# An antibody Fv and its interface with a Devosia cupin domain

The target was a Cupin 2 conserved barrel domain-containing protein from unclassified Devosia.

Target sequence: MPKIDNSQPAGFDIPGVRFTPIASPSRGSSETGVWRARVEPGHEGVRHHMTREEIIVAVGGEGFVRTERGSEALKPGDAYAVPAFTEFELVAAPDVAFEVMVVLPVGGRAVVGSEPPFVPPWSA

Starting Fv, numbered sequentially along each chain: VH: QVQLVQSGAEVKKPGSSVKVSCKVSGGTLYFFATNWVRQAPGQGLEWMGRIFLILNTTNYAQKFQGRVTITADESTSTAYMELSSLRSEDTAVYYCARHGYGSGLAIWGQGTMVTVSS VL: DIQMTQSPSSLSASVGDRVTITCQASQDISDKLNWYQHKPGKAPNLLISDATSLQTGVPSRFSGSGSGTHFTFTISSLQPEDIATYYCQHNDDTSPTTFGQGTKLEIK

Predicted starting complex, target first:
Amino acid sequence: MPKIDNSQPAGFDIPGVRFTPIASPSRGSSETGVWRARVEPGHEGVRHHMTREEIIVAVGGEGFVRTERGSEALKPGDAYAVPAFTEFELVAAPDVAFEVMVVLPVGGRAVVGSEPPFVPPWSA
Amino acid sequence: QVQLVQSGAEVKKPGSSVKVSCKVSGGTLYFFATNWVRQAPGQGLEWMGRIFLILNTTNYAQKFQGRVTITADESTSTAYMELSSLRSEDTAVYYCARHGYGSGLAIWGQGTMVTVSS
Amino acid sequence: DIQMTQSPSSLSASVGDRVTITCQASQDISDKLNWYQHKPGKAPNLLISDATSLQTGVPSRFSGSGSGTHFTFTISSLQPEDIATYYCQHNDDTSPTTFGQGTKLEIK
């Protein structure tokens, strides 16, 4: 399968977080989505769940995956596998941005509270 | 710490339009629907519509279809509700509100009084 | 559209009384029923979400029950500060939301 050229990356800038697509149906993959997320300190986390398993790989800074059962610190090289339908949020450590690579099967949807499920635009 | 801060009171003539703003402070507009609800004097609460930016959807109550337009500006974290062809019965307090993590509207703006008089 | 009918439309009770307000939906809405308190000059205040879930900071004298088409809101021991209008609200994330007509609560 061909190389995915990310020399001119798209970005989704939302207050407190930036998403950068890497692989998705619109970017050369058919079954697996991959994107980067950069989470800034000092902003409200967004508690949500995914309809498919999501793997979070820390690649920069330091932060936490917060669930109902507590917080798990991640530093570069650590990974966290979030089961489908498990509420979580990503939180940066104080004073340092938290950078992760995120892996999700194509067609996975996010659910925030009681809002309708949606395919993240950075995975489409 | 998330707050919804609305624009100030307005006095309007019949036939004109009003546009009320709702700025999200301490949070994000993008991942939550912003709802608009009004209450006229002596009346109950009345849902007008909502906008949900991540899905790019807008829904209106049938009563207001054709007169209400709900928009948002992500760069300023501000939602807007515009009501046109104003009548005296549109005199009301207009609220923006959004869900918490249940189906209830947990976070409300302070309200904007709109008075329609000739 | 789903119709929400509250009962009673107004109510007068004494401090310490148990107060019950009901809400009927025109069709099955599962547990998607919320209760609000609304005082003059203030924004509505969500008390109970999803039929039974008490919101943070809401006194334990408030409670909700029911599912399907019949829902009940209860104040176990009425306090002077509970003077308000109370609304039920159906909210389904795919359809227009609907408020009941309200129940005006006064203290004798």

Every structure and binding outcome described here was predicted computationally, not measured.

## CDR-H1 and CDR-H3

The first trial made the swap H:p.Tyr30Ser in the starting design, which served as the initial template (H: and L: mark the binder's heavy and light chains; unprefixed residues are the target's). In this variant, predicted recognition of the target was far poorer. H:Tyr30, in CDR-H1, had rested against Ile14 and Trp122, whereas the serine variant could not be placed reliably on the target. The small hydroxyl side chain probably could not cover this hydrophobic patch, and the template was unchanged.

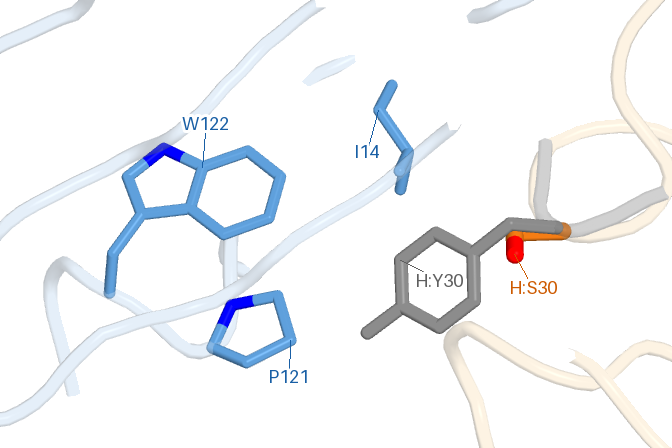
H:p.Tyr30Ser near Ile14, Pro121 and Trp122, with the old side chain in gray, the new one in orange and target residues in blue. Throughout, dashed lines are the polar contacts of just the one model drawn; the text goes by what most predictions agree on, which may be fewer bonds.

The swap evaluated next was H:p.His99Lys, in CDR-H3, and the result was a tighter predicted binder than the template. The histidine had simply lain against Glu115. The lysine formed a salt bridge with it and hydrogen-bonded to Ser114, including its backbone, while H:Phe31 exchanged contact with Phe19 for Val112. A long, flexible side chain ending in an amine seemed to suit this polar stretch. The variant became the template.

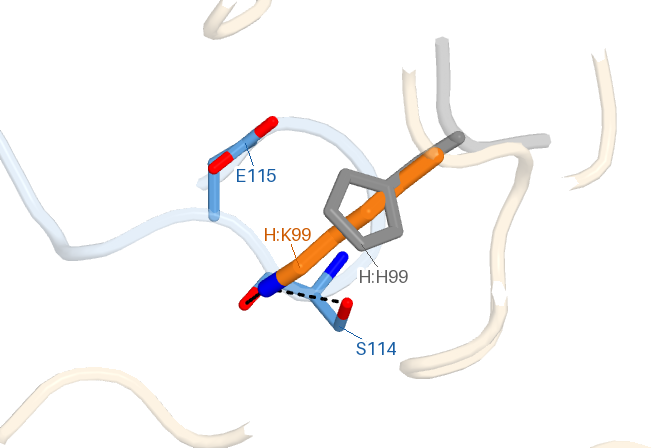
H:p.His99Lys beside Ser114 and Glu115.

With H:p.Phe32Thr, the modelled binder held the target far less firmly. The CDR-H1 phenylalanine had leaned on Val112, but threonine met Glu115 instead. H:Tyr101 also stopped resting against Arg47, and a new contact between H:Ile54 and Trp122 did not compensate. The ring may therefore have both covered Val112 and supported the neighbouring CDR-H3. The swap was discarded.

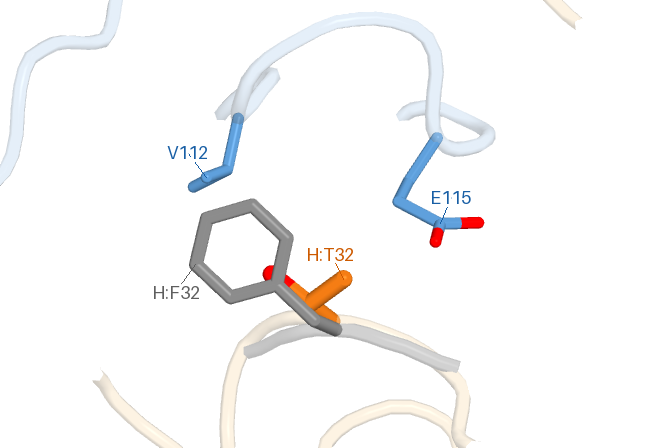
H:p.Phe32Thr with Val112 and Glu115.

## CDR-H2 and CDR-L3 along the proline-rich loop

In the H:p.Ile54Val variant, computed recognition was better. Both residues sat against Phe118 and Pro121 from the same CDR-H2 position, so the contacts did not explain the gain. Valine retains the branched, nonpolar character of isoleucine with one carbon fewer, and may have fitted this surface more comfortably. It was carried forward.

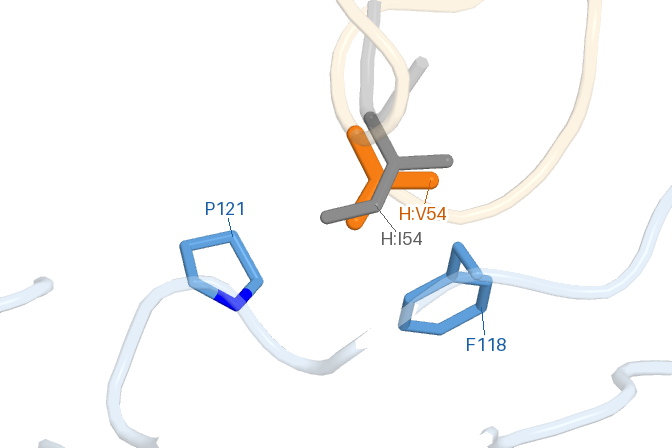
H:p.Ile54Val against Phe118 and Pro121.

The following trial evaluated L:p.Asp93Phe, in CDR-L3, which gave about as tight a predicted binder as the template. The aspartate had contacted Pro116 while holding its negative charge close to that of Glu115. Phenylalanine removed this pairing of like charges, but left Pro116 and only grazed Glu115. Relief of repulsion and loss of contact may have cancelled, and the aspartate stayed.

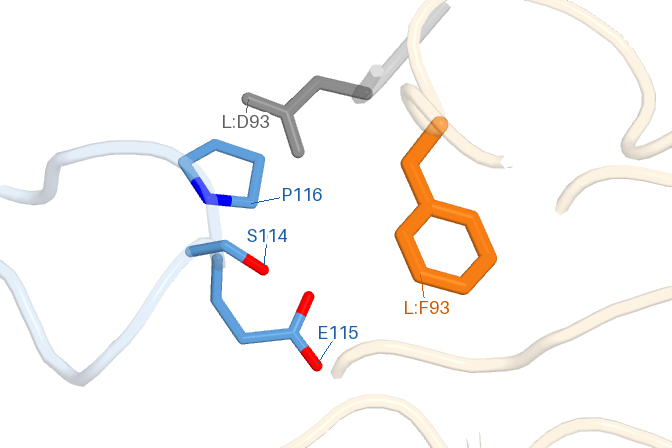
L:p.Asp93Phe near Ser114, Glu115 and Pro116.

## The aromatic residues of the heavy chain

With H:p.Tyr30Trp, the binder was predicted to hold the target much more weakly. Tryptophan kept the contact with Ile14 but lay against Pro121 in place of Trp122. Since both a smaller and a larger residue had now fared badly, the site appeared to depend on the particular fit of tyrosine, which was retained. Aromatic character alone was not enough.

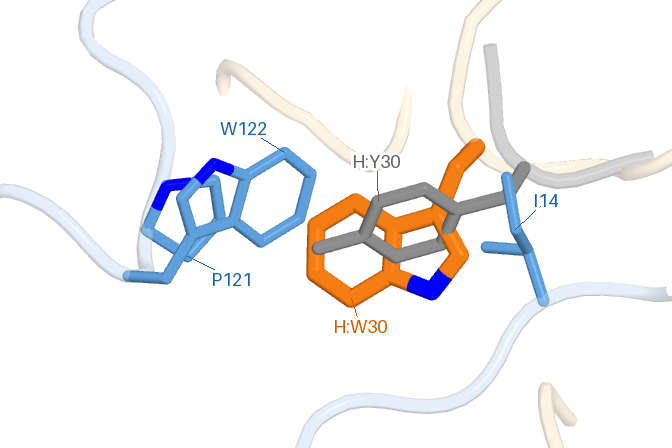
H:p.Tyr30Trp among Ile14, Pro121 and Trp122.

In the H:p.Phe32Ser variant, modelled recognition was far poorer. Serine lost Val112 and merely brushed Glu115. CDR-H3 rearranged its contacts: H:Lys99 traded a hydrogen bond to Ser114 for simple packing, the H:Gly100 backbone bonded to Ser114, and H:Tyr101 no longer lay against Arg47. H:Leu55 also left Pro116. As with threonine, removing the ring seemed to unsettle contacts beyond its own, and the swap was not kept.

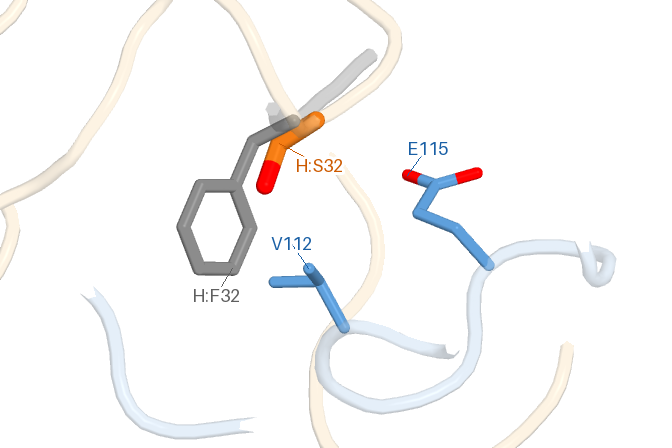
H:p.Phe32Ser with Val112 and Glu115.

Three swaps were then evaluated together, H:p.Tyr30Thr, H:p.Val54Arg and H:p.Tyr101Phe, yielding a far looser predicted binder than the template. No dependable binding arrangement emerged, so new contacts could not be assigned. The swaps removed the ring from Ile14 and Trp122, introduced a charge where valine had met Phe118 and Pro121, and deleted the hydroxyl of the tyrosine beside Arg47. The serine result made H:Thr30 a plausible contributor, but the effects could not be separated. All three were dropped.

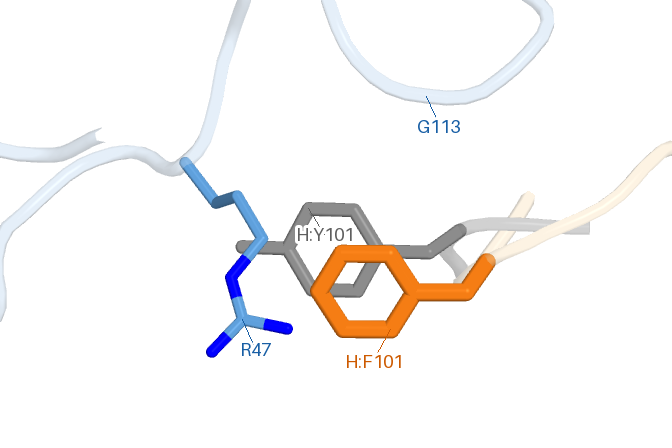
H:p.Tyr101Phe near Arg47 and Gly113, with the variant superimposed on the template's pose.

## The light chain and CDR-H2

With L:p.Lys32Asn, the modelled binder held the target more firmly. Neither residue at this CDR-L1 position made a persistent contact with the target, and H:Lys99 actually lost its salt bridge and packing with Glu115. The contacts thus did not account for the improvement, although an indirect effect on the neighbouring loops was possible. The variant became the template, suggesting that the salt bridge was dispensable.

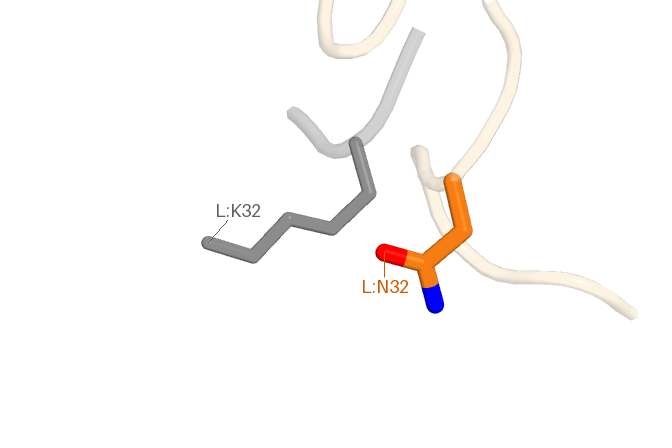
L:p.Lys32Asn, with no target residue close enough to be drawn.

In the variant combining H:p.Phe52Leu, L:p.Asn91Asp and L:p.Asp93His, predicted recognition was better. L:His93 replaced the negative charge near Glu115, giving up Pro116 to settle against Ser114 and hydrogen-bond to its backbone, while H:Lys99 lost its own bond to that backbone. H:Leu52 only skimmed Glu115 and Pro116, on which the phenylalanine had rested. Position L:91 had no lasting target contact before or after.

Histidine may have helped by both relieving repulsion and supplying a hydrogen bond, which phenylalanine at L:93 had not done, but no variant isolated its effect. All three swaps entered the template.

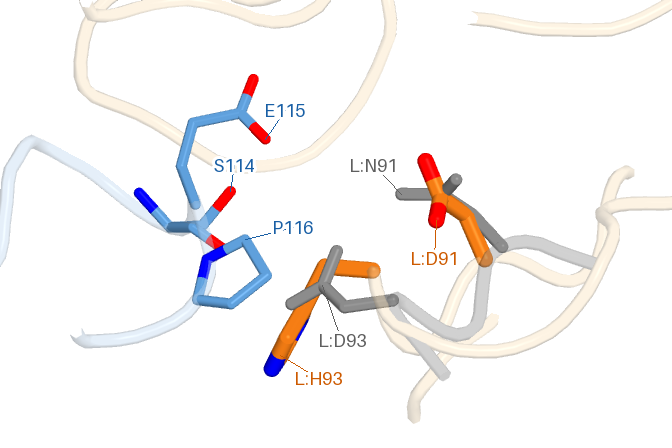
L:p.Asp93His and L:p.Asn91Asp near Ser114, Glu115 and Pro116.

## The heavy-chain loops in combination

The next trial evaluated H:p.Gly26Glu, H:p.Tyr30Asp and H:p.Leu52Val, and the resulting binder was predicted to be far looser than the template. Like the glycine, H:Glu26 made only glancing contact with Glu44, though it now brought a like charge. H:Asp30 kept Ile14 but lost Trp122, and H:Val52 had no stable target contact. H:Val54 reached Trp122, while H:Leu55 slipped from Pro116. A carboxylate at the hydrophobic patch was a likely liability, although it was not tested alone. None of the swaps was retained.

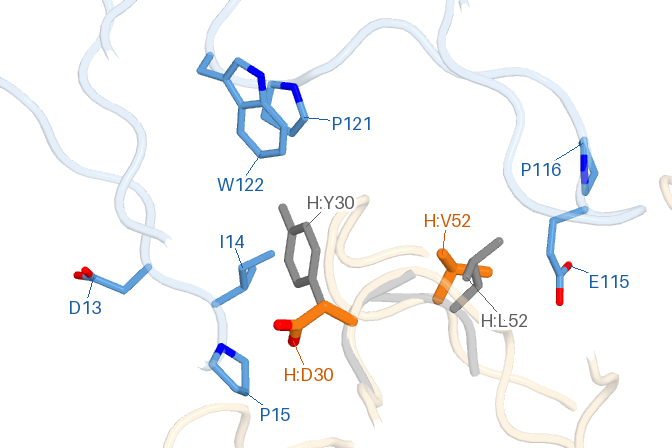
H:p.Tyr30Asp and H:p.Leu52Val, with target residues including Ile14, Glu115, Pro116 and Trp122.

With H:p.Thr28Ala, H:p.Phe32Arg and H:p.Gly102His, the binder's computed hold on the target was weaker. H:Ala28 lay against Pro15, whereas threonine had lightly touched Ile14 and Val46. H:Arg32 preserved the Val112 contact, presumably through its long aliphatic stem, which might explain why the decline was smaller than with threonine or serine there. However, H:His102 lacked the backbone hydrogen bond that glycine had made to Ser114, and H:Tyr101 lost its bond to the Arg47 backbone. No single swap could be held responsible, and the template stood.

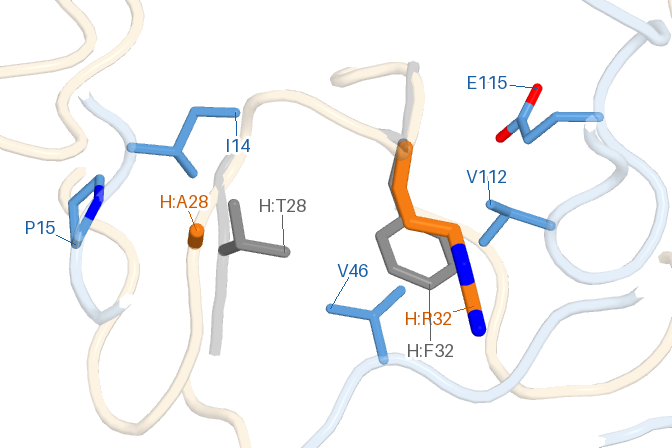
H:p.Phe32Arg and H:p.Thr28Ala near Ile14, Pro15, Val46, Val112 and Glu115.

In the variant carrying H:p.Gly26Tyr, H:p.Phe31Tyr and H:p.Val54Leu, predicted recognition was far poorer. H:Phe31 had nestled among Ile14, Val46, Val112, Phe118 and Trp122; tyrosine there lost Phe118 and Trp122. H:Leu54 kept Phe118 but left Pro121, and H:Tyr26 remained at the fringe of Glu44. H:Tyr30 also parted from Trp122, while H:Tyr101 gained Gly113. The added hydroxyl at H:31 or the altered branching at H:54 could have disturbed the hydrophobic cluster, and the combination was set aside.

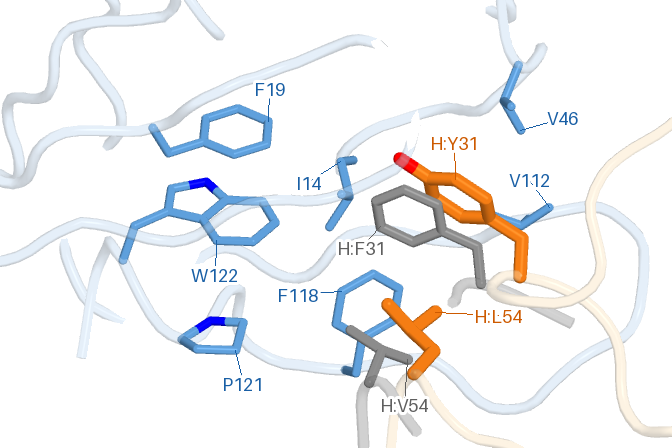
H:p.Phe31Tyr and H:p.Val54Leu, with target residues including Ile14, Val46, Val112, Phe118, Pro121 and Trp122.

## The surfaces at Pro116 and Val112

Evaluation of H:p.Leu55Glu, in CDR-H2, gave a looser predicted binder than the template. Leucine had spanned Pro116 and Phe118, whereas glutamate retained only Phe118; H:Tyr101 picked up a contact with Val46. These nonpolar rings offered a carboxylate nothing to replace the water it would shed, which probably contributed to the decline. Leucine was kept.

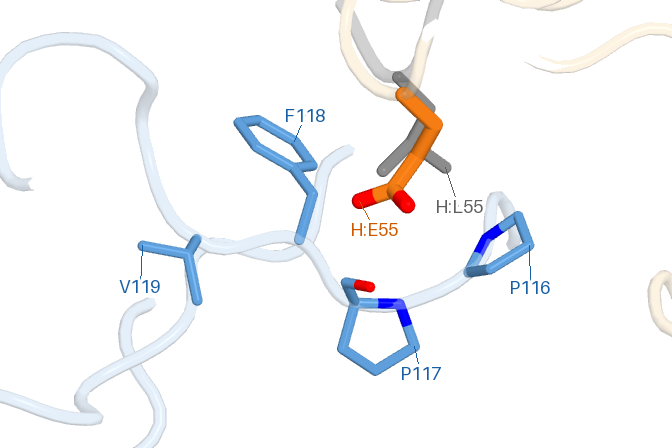
H:p.Leu55Glu alongside Pro116, Pro117, Phe118 and Val119.

With L:p.Thr94Glu, the modelled binder held the target about as firmly as before. Both side chains rested on Pro116 from CDR-L3. In contrast to H:55, this position tolerated an acid, perhaps because the methylene groups could meet the proline while the charge stayed in solvent. With no gain, the template kept threonine.

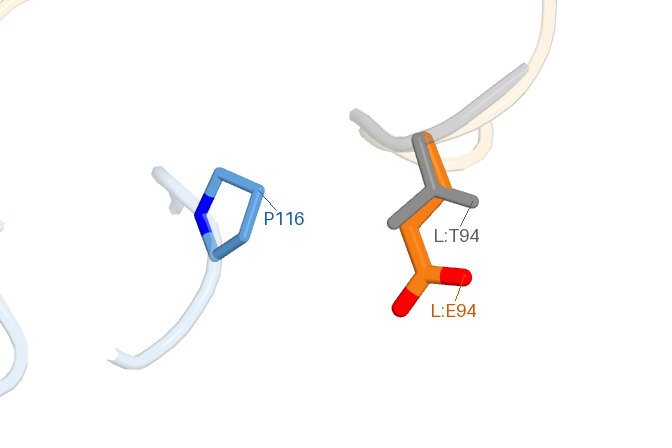
L:p.Thr94Glu against Pro116.

In the H:p.Phe32Ser variant, now built on the updated template, predicted recognition was again far poorer. Serine made only faint contact with Val112 and Glu115, and H:Tyr101 lost its hydrogen bond to the Arg47 backbone. The intervening swaps had apparently not relieved the need for bulk at H:32, and the phenylalanine remained.

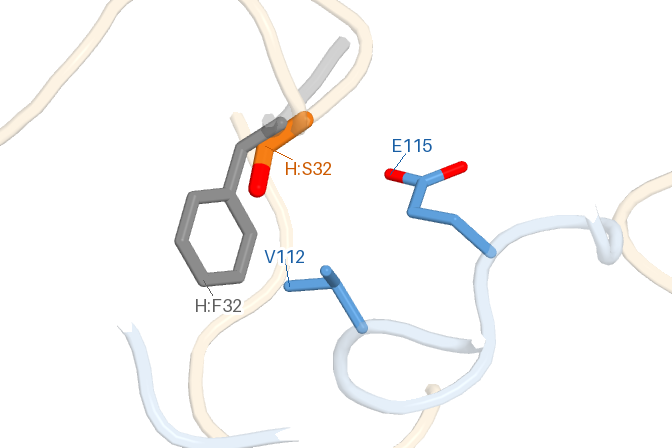
H:p.Phe32Ser in the updated template, with Val112 and Glu115.

## The interface as a whole

The best design carried H:p.Phe52Leu, H:p.Ile54Val, H:p.His99Lys, L:p.Lys32Asn, L:p.Asn91Asp and L:p.Asp93His. It was predicted to bind far better than the starting Fv, with a confidently modelled interface.

Its sequence was: VH: QVQLVQSGAEVKKPGSSVKVSCKVSGGTLYFFATNWVRQAPGQGLEWMGRILLVLNTTNYAQKFQGRVTITADESTSTAYMELSSLRSEDTAVYYCARKGYGSGLAIWGQGTMVTVSS VL: DIQMTQSPSSLSASVGDRVTITCQASQDISDNLNWYQHKPGKAPNLLISDATSLQTGVPSRFSGSGSGTHFTFTISSLQPEDIATYYCQHDDHTSPTTFGQGTKLEIK

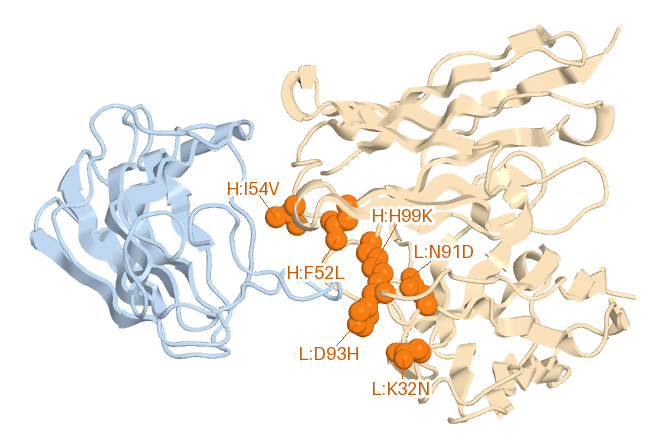
The whole final complex, with the target in pale blue, the binder in pale orange and side chains that differ from the start as orange spheres.

The predictions favored an aromatic CDR-H1 on the target's hydrophobic surface: H:Tyr30 against Ile14 and Trp122, H:Phe31 among Ile14, Val46, Val112, Phe118 and Trp122, and H:Phe32 on Val112. Beside it, they favored aliphatic side chains in CDR-H2, with the compact H:Val54 on Phe118 and Pro121 and H:Leu55 across Pro116 and Phe118.

At the polar part of the site, the favored design relied on hydrogen bonds. H:Lys99, L:His93 and the H:Gly102 backbone engaged Ser114, the H:Ala33 backbone bonded to Glu115, and H:Tyr101 bonded to the Arg47 backbone. Support for H:Phe31, H:Tyr101, H:Gly102 and L:His93 rested on contacts and combined swaps only. L:Asn32 was preferred to lysine without an evident contact, and L:94 accepted either threonine or glutamate.

Above all, the predictions argued against replacing H:Tyr30, even with tryptophan, against small polar residues at H:32, and against an acid at H:55.